Substitutions in a nanobody designed against a DUF1491 family protein

The starting design was a 124-residue nanobody that sat with its CDR2 and CDR3 loops against the strands of its target, a DUF1491 family protein from Hyphomicrobiales. Every structure and binding effect described here was computed by a prediction model, and none was measured.

Target sequence: MRLKSSIFVSALIRKLGNEGAFCCVLNKGAEEAGAIFVCHNKSRDNNDFYGPVSQSLLPEHHQHDRYFELLNTAQSDAEISQCIEKQKRFDPDIWVVEIETSASLTDINIISHEE

Starting nanobody: QVQLVESGGGLVQPGGSLRLSCAASGFTLIRYGMGWFRQDPGKEREFVAALRGILGRTAYADSVKGRFTISRDNAKNTLYLQMNNPKPEDTAVYYCARYDLGYGYYSRDAYDYWGQGTQVTVSS

Backbone model:
Amino acid sequence: MRLKSSIFVSALIRKLGNEGAFCCVLNKGAEEAGAIFVCHNKSRDNNDFYGPVSQSLLPEHHQHDRYFELLNTAQSDAEISQCIEKQKRFDPDIWVVEIETSASLTDINIISHEE
Amino acid sequence: QVQLVESGGGLVQPGGSLRLSCAASGFTLIRYGMGWFRQDPGKEREFVAALRGILGRTAYADSVKGRFTISRDNAKNTLYLQMNNPKPEDTAVYYCARYDLGYGYYSRDAYDYWGQGTQVTVSS
Repeated sequence: MRLKSSIFVSALIRKLGNEGAFCCVLNKGAEEAGAIFVCHNKSRDNNDFYGPVSQSLLPEHHQHDRYFELLNTAQSDAEISQCIEKQKRFDPDIWVVEIETSASLTDINIISHEE
Repeated sequence: QVQLVESGGGLVQPGGSLRLSCAASGFTLIRYGMGWFRQDPGKEREFVAALRGILGRTAYADSVKGRFTISRDNAKNTLYLQMNNPKPEDTAVYYCARYDLGYGYYSRDAYDYWGQGTQVTVSS
């Protein structure tokens, strides 16, 4: 059983904030199970956008963890805003978390597709 | 101790301009998100504008977009709201607030410290 979306977001923001990143919730989603998207603001006009990986696509022993995949990279500030609005039109109950840091995102599990 | 003091409110004619200031003490303004809210009597505080992060990203309520500008002067530790082309519906008490992590910047619940407010009246 996963943490509620609200609890996951709150814990992530607190941890990253303690590590020196500026964090903001751009859109508050459904408390228990709202999909979570992450905007990584690396610098001005250099943004990465991550979305959730479905639990059904994870190995059984990882199904309780939340995993993310890179959806868009090297987005301008305008482009990342468009990405967010597109997702919100599809599902208005999503969480969108903004993280401003030049450091790598080590506090979320990111799946890469090397095959 | 954290303190926010708004100033610059007053009477303004439609189409004119007014600049509100929010002097911050007890913390370094650039390290936080900041917002402006406004309130009509008997209503809840309404989001106006926010400025956040070292990059200084901004957001505006649709009702003020293109007319109001949020900015800051880090040397003076002061937040500003430039109000151009105000309309009678912009009449309200304007509050400056400091963003706390964990909520959307448009929600009053995301802000942990508030100023006392400054009245803006737009004559008809």

Numbering runs sequentially along each chain, without an antibody scheme. In CDR2, Arg52 and Arg57 formed salt bridges with target Glu98 and Asp77, respectively, while the backbones of Ile54 and Leu55 hydrogen-bonded to target Glu100. In CDR3, Tyr99, Leu101 and Tyr105 covered a largely nonpolar patch comprising target Ile13, Phe22, Cys23, Cys24 and Leu26. Each step modified the incumbent, the best design up to that point.

Step 1, Ile54Thr with Tyr105Leu, increased predicted affinity, and both substitutions were kept. Thr54 retained the backbone bond to target Glu100 and added a side-chain hydrogen bond that isoleucine cannot make. Leu105 gave up tyrosine's contact with target Cys24, stayed against target Leu26 and paired backbone to backbone with target Val25. Binder Arg57 also gained a salt bridge to target Glu98. Either substitution could have supplied the benefit.

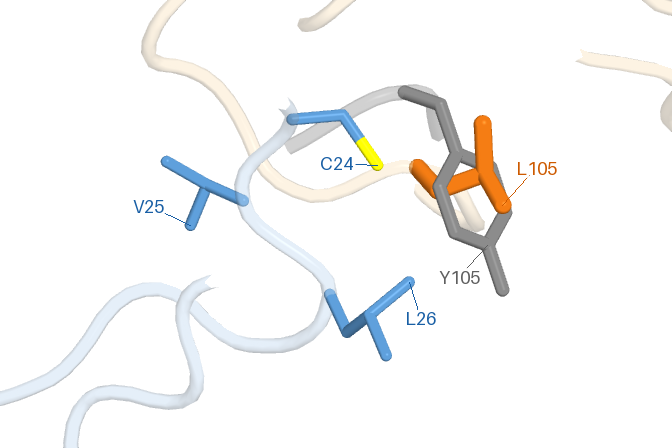
Tyr105Leu beside target Cys24, Val25 and Leu26, with the old side chain gray, the new one orange and target residues blue. Only one of the repeated predictions is pictured each time, with dashes for its possible hydrogen bonds; a bond that most other predictions lack is treated as absent in the text.

Step 2 combined Tyr99Arg with Leu105Phe and greatly underperformed the incumbent in silico. Tyr99 had rested on target Cys24 and bonded to the target Val25 backbone, as had the backbone of Leu105. The variant could not be placed reliably. A charge on this nonpolar patch may have been costly, though the bulkier Phe105 could also have contributed.

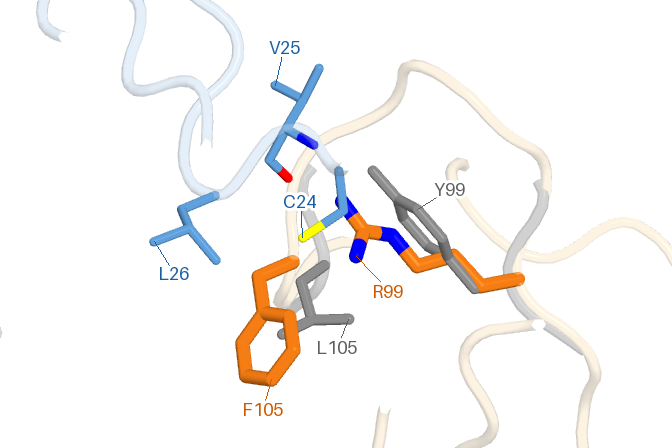
Tyr99Arg and Leu105Phe overlaid on the earlier pose, near target Cys24, Val25 and Leu26.

With Leu55Arg and Arg57Gly in step 3, predicted affinity decreased sharply. Leu55 had lain against target Ser43 and Glu100, while Arg57 bonded to target Asn47 and bridged Asp77 and Glu98. No dependable pose emerged, so an arginine two positions earlier apparently could not stand in for that network.

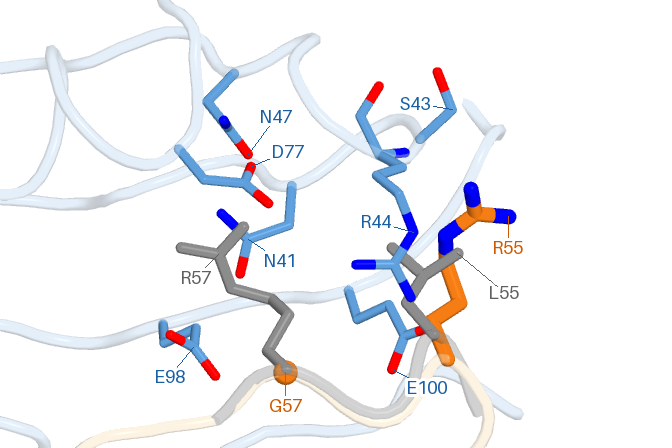
Leu55Arg and Arg57Gly overlaid on the earlier pose, near target Ser43, Asp77, Glu98 and Glu100.

Step 4, Arg31Trp plus Arg57Tyr, also underperformed by a wide margin in silico. Arg31 in CDR1 had only grazed target Phe22. The variant's placement was uncertain, but tyrosine lacks the charge for Arg57's salt bridges, which makes that substitution the likelier cause.

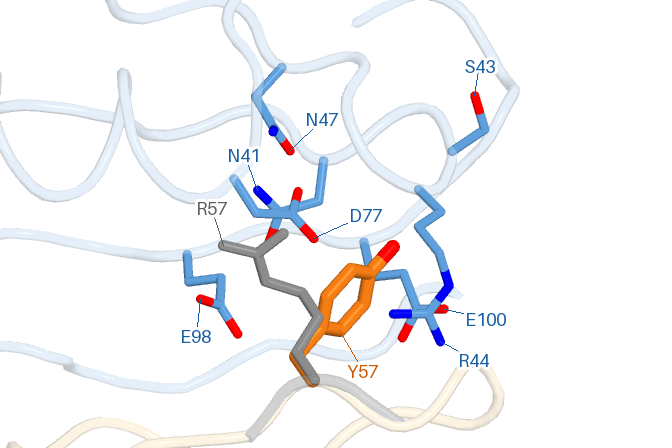
Arg57Tyr overlaid on the earlier pose, near target Asn47, Asp77 and Glu98.

Arg52Val and Leu55Thr, in step 5, brought a large decrease in predicted affinity. Arg52 had leaned on target Phe22 while pairing with target Glu98, and Leu55 had contacted target Ser43 and Glu100. The shorter, branched replacements probably could not maintain this arrangement, although no trustworthy pose was available to inspect.

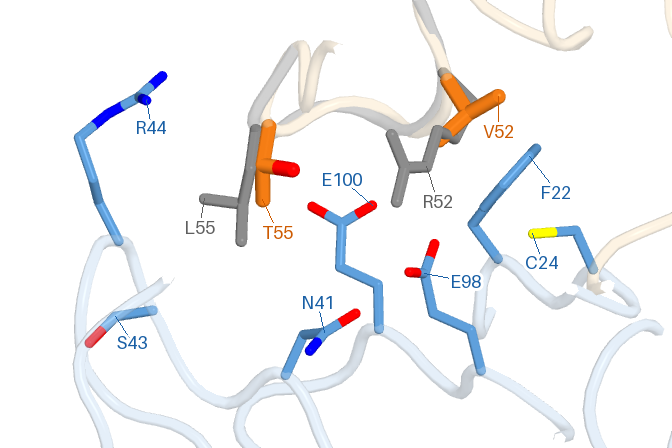
Arg52Val and Leu55Thr overlaid on the earlier pose, near target Phe22, Ser43, Glu98 and Glu100.

Step 6 introduced Leu55Phe and Tyr106Leu, outperformed the incumbent in silico and replaced it. Phe55 lost leucine's backbone hydrogen bonds but extended its packing from target Ser43 and Glu100 to Asn41 and Arg44, plausibly because a flat ring covers more surface. Tyr106 had brushed target Leu26, whereas Leu106 made no consistent contact. Binder Tyr103 also settled against target Lys28.

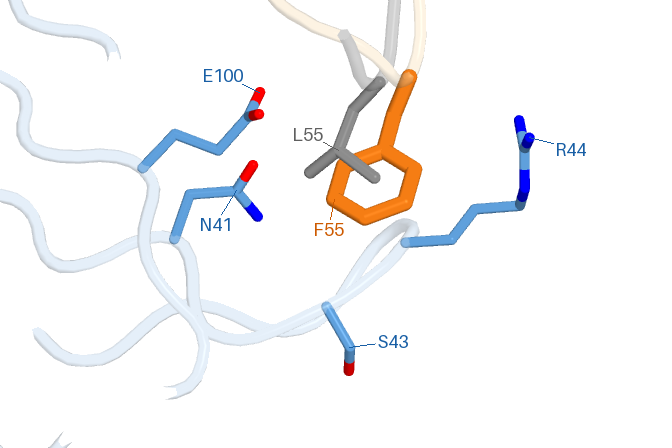
Leu55Phe among target Asn41, Ser43, Arg44 and Glu100.

Step 7 made Arg52Leu, Thr54Asp, Tyr99Ile and Tyr103Gly together, and predicted affinity decreased. Leu52 lay on target Phe22 and Cys24 but lost the salt bridge, and Asp54 put a negative charge near target Glu100. Ile99 lost tyrosine's bond to target Val25, while Gly103 lost the contact with target Lys28. These possible costs could not be separated.

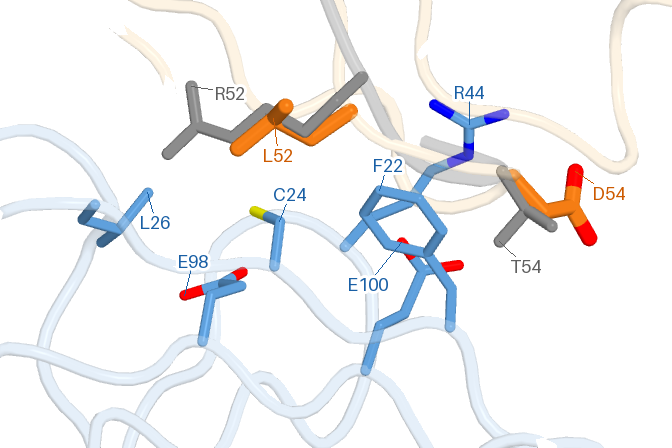
Arg52Leu and Thr54Asp near target Phe22, Cys24, Glu98 and Glu100.

In step 8, Arg57Gly with Tyr103Gly underperformed in silico. The nanobody still docked, but Gly57 retained neither the hydrogen bond to target Asn41 nor the salt bridge to target Glu98. Gly103 left target Lys28 and only skimmed target Val25. Extra contacts from binder Arg52 and Phe55 evidently did not compensate.

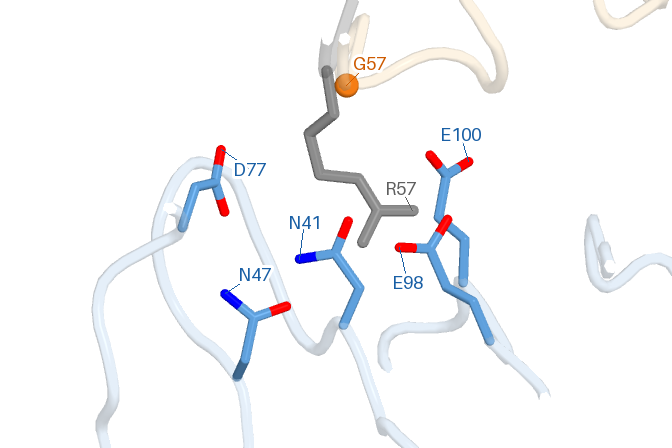
Arg57Gly near target Asn41, Asn47, Asp77 and Glu98.

Step 9 paired Thr54Ile with Arg57Gly, and predicted affinity fell steeply. The variant lacked both the hydroxyl that had bonded to target Glu100 and the charge that had paired with target Glu98. Weakening neighboring polar anchors together may explain why it found no convincing position.

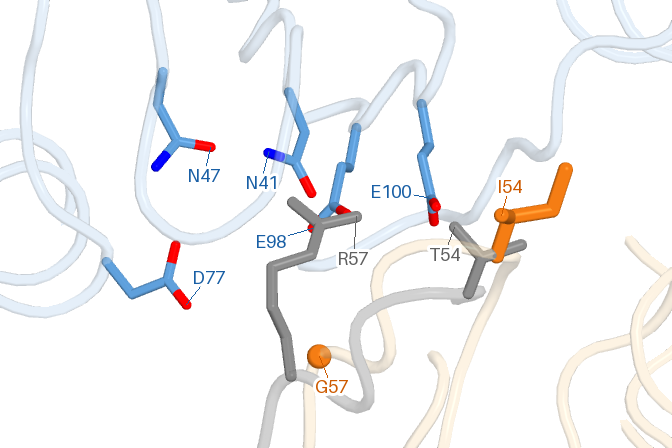
Thr54Ile and Arg57Gly near target Asn41, Glu98 and Glu100.

Arg57Leu and Leu105Phe, tried in step 10, heavily underperformed in silico. Leu57 touched target Asp77 but could not reproduce arginine's bonds to target Asn41 and Glu98. Phe105 kept leucine's contacts and added target Cys24, while binder Tyr103 came off target Lys28. The likelier problem was a nonpolar side chain at an acidic site.

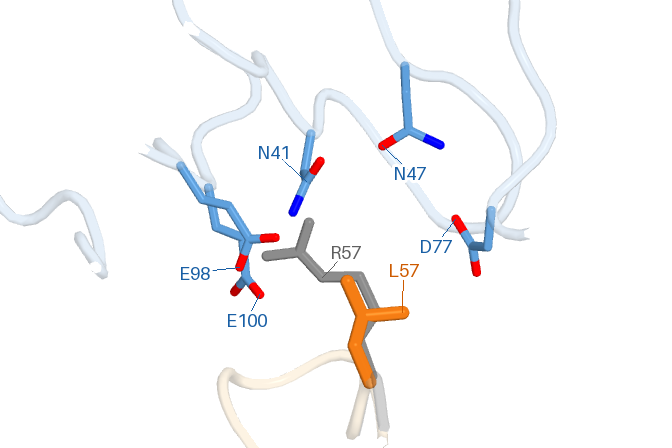
Arg57Leu near target Asn41, Asp77 and Glu98.

Step 11 changed CDR1 with Tyr32Trp and Gly33Asp, which decreased predicted affinity. Trp32, like tyrosine, hardly reached target Phe22. Asp33 pressed against that ring, and binder Arg52 lost its contact with it. A carboxylate was probably a poorer partner for the aromatic surface than arginine had been.

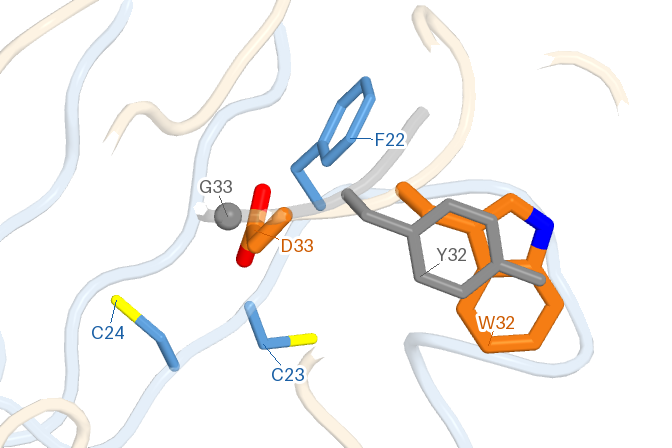
Tyr32Trp and Gly33Asp beside target Phe22, Cys23 and Cys24.

Step 12, Gly33Ala with Tyr103Gly, outperformed in silico and became the incumbent. The contacts did not explain why: Ala33, like glycine, only grazed target Phe22, and Gly103 exchanged packing on target Lys28 for a faint contact with target Val25.

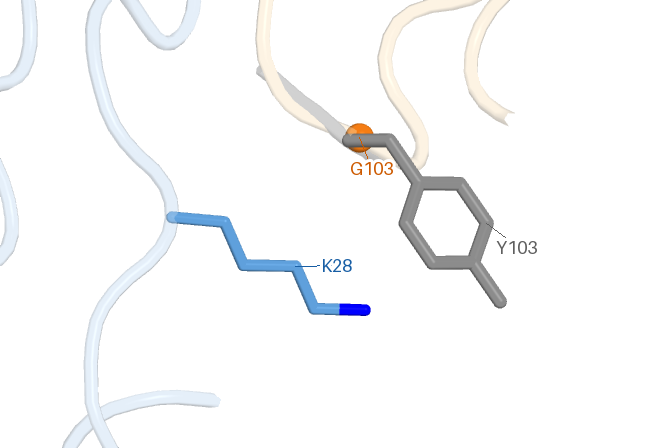
Tyr103Gly beside target Lys28.

Leu101Phe and Gly104Asp followed in step 13, and predicted affinity decreased. Position 101 in CDR3 shifted its packing along the target helix from Ile13 to Arg14, while Asp104 lay against target Lys28, which glycine had scarcely reached. Losing the nonpolar contact may have outweighed anything the aspartate offered.

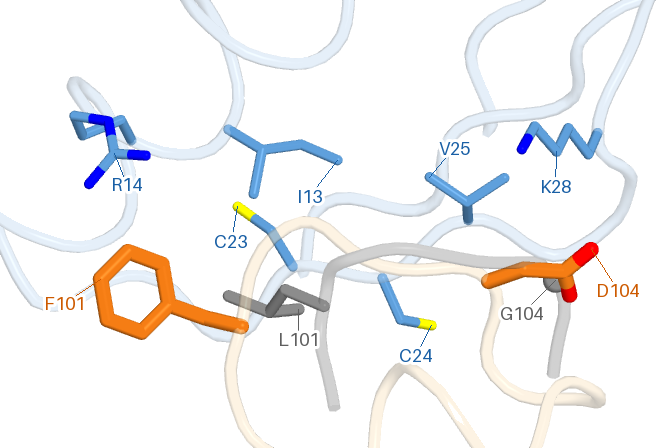
Leu101Phe and Gly104Asp near target Ile13, Arg14 and Lys28.

Step 14 repeated Thr54Ile and Arg57Gly on the newer incumbent and underperformed it in silico. This time a pose survived. Ile54 kept only the backbone bond to target Glu100, and Gly57 lost the bonds to target Asn41, Asn47, Asp77 and Glu98. The drop was milder than in step 9, suggesting that the background with Ala33 and Gly103 was more tolerant.

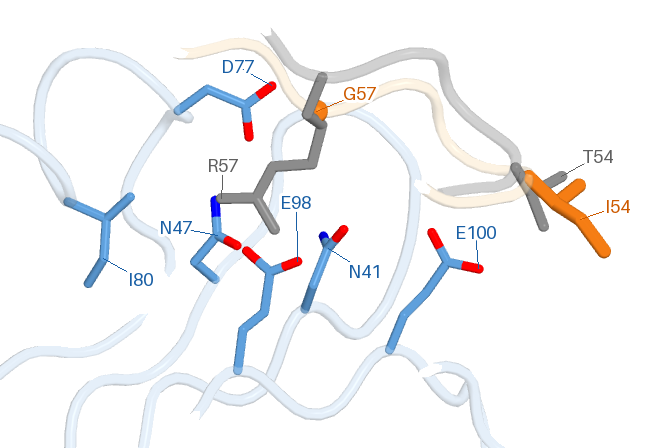
Thr54Ile and Arg57Gly near target Asn41, Asn47, Asp77, Glu98 and Glu100.

Two reversions in step 15, Phe55Leu and Gly103Tyr, lowered predicted affinity. Leu55 traded packing on target Arg44 for a backbone hydrogen bond, and Tyr103 regained target Lys28. The result agreed with steps 6 and 12 without isolating either position, and showed that restoring a contact need not improve a design.

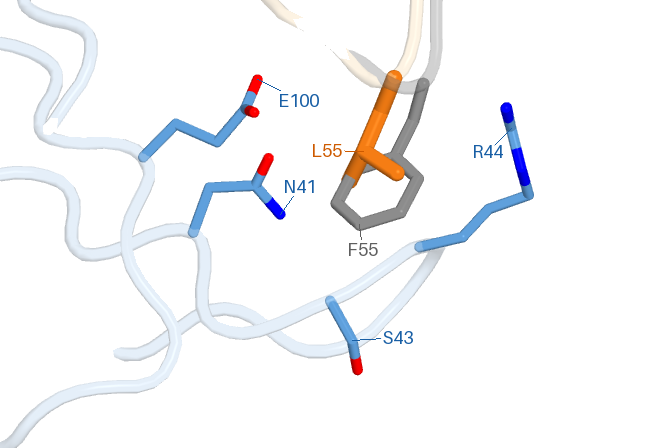
Phe55Leu among target Asn41, Ser43, Arg44 and Glu100.

Step 16, Arg57Gly plus Tyr99Arg, underperformed severely in silico. It removed the salt bridges to target Asp77 and Glu98 along with the ring on target Cys24. The complex could not be modelled with confidence, plausibly because both loops had lost an anchor.

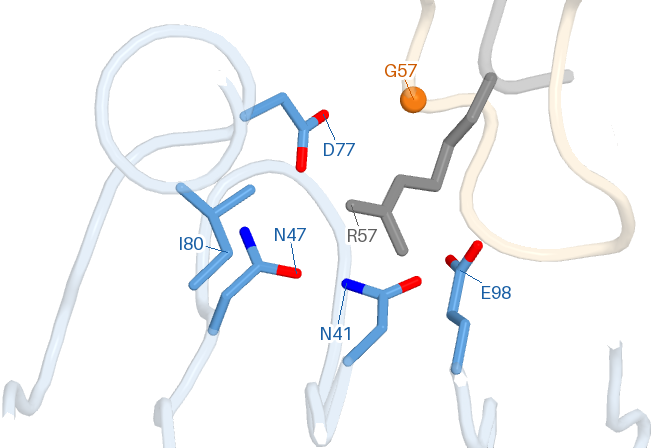
Arg57Gly near target Asn41, Asn47, Asp77, Ile80 and Glu98.

Step 17 combined Leu101Phe, Gly102Tyr, Gly104Asp and Leu106His; predicted affinity increased, and all four were kept. Phe101 had only a light touch on target Ile13, where leucine had packed. However, Tyr102 covered target Ser10, Ile13 and Arg14, which glycine had not reached. Asp104 and His106, at previously marginal positions, hydrogen-bonded to the target backbone at Lys28 and Leu26, respectively. Since the substitutions at 101 and 104 had underperformed together in step 13, Tyr102, His106 or both appear to have made the difference.

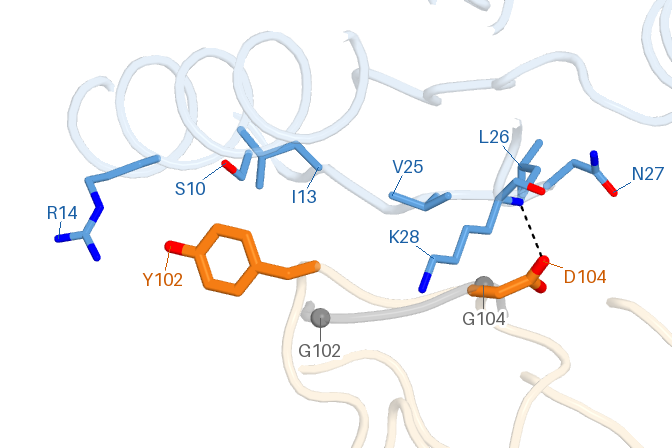
Gly102Tyr and Gly104Asp near target Ser10, Ile13, Arg14, Asn27 and Lys28.

In step 18, Gly53Ser, Arg57Asn, Tyr102Glu and Asp104Val decreased predicted affinity sharply. Gly53 had made little contact, but Arg57 had supplied salt bridges, Tyr102 had covered the target helix and Asp104 had bonded to target Lys28. Their replacements lacked the positive charge, ring and polar side chain, respectively. Without a reliable pose, the cause remained uncertain.

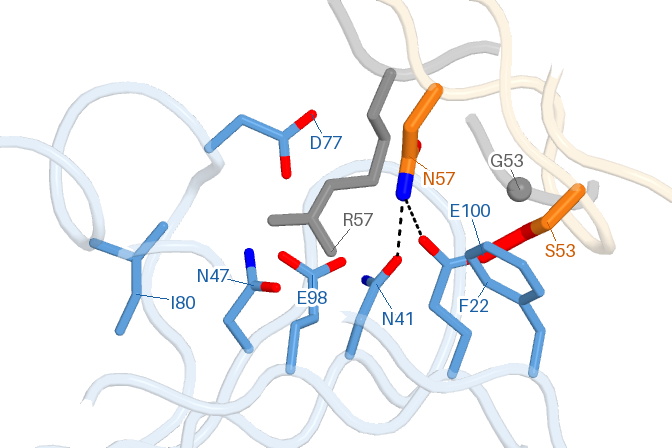
Gly53Ser and Arg57Asn near target Phe22, Asn41, Asp77, Glu98 and Glu100.

The best design overall came from step 17 and far outperformed the start in silico. It carried Gly33Ala, Ile54Thr, Leu55Phe, Leu101Phe, Gly102Tyr, Tyr103Gly, Gly104Asp, Tyr105Leu and Tyr106His, and its interface was predicted with confidence.

Final nanobody: QVQLVESGGGLVQPGGSLRLSCAASGFTLIRYAMGWFRQDPGKEREFVAALRGTFGRTAYADSVKGRFTISRDNAKNTLYLQMNNPKPEDTAVYYCARYDFYGDLHSRDAYDYWGQGTQVTVSS

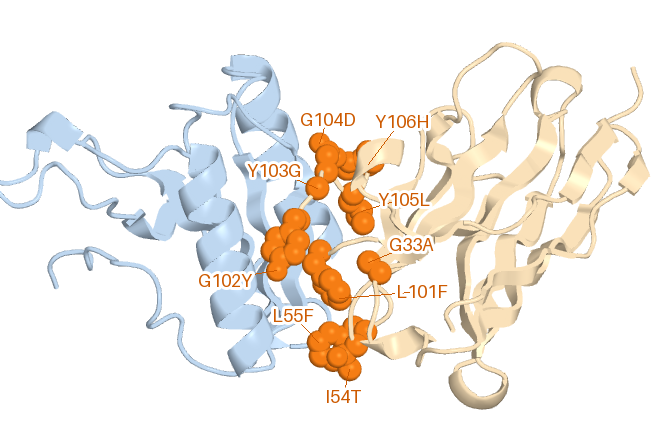
The final complex, with the target pale blue, the binder pale orange and side chains that differ from the start as orange spheres.

Against this target, the predictions favored a CDR2 matched to the acidic surface: Arg57 reaching target Asp77 and Glu98, Arg52 spanning target Phe22 and Glu98, a Thr54 hydroxyl for target Glu100, and an aromatic Phe55 against target Ser43 and Arg44. In CDR3 they favored Tyr99 on target Cys24, Tyr102 on the helix, and hydrogen bonds from Tyr99, Asp104, His106 and the Leu105 backbone to the target backbone between Val25 and Lys28. Small residues suited binder positions 33 and 103.

The clearest thing to avoid was replacing Arg57, since every variant that did so underperformed in silico. The predictions also disfavored variants with aliphatic residues at binder position 52, aspartate at 33 or 54, phenylalanine at 105, or a replacement for Tyr99. Because substitutions always came in groups, each preference remains an inference from combinations.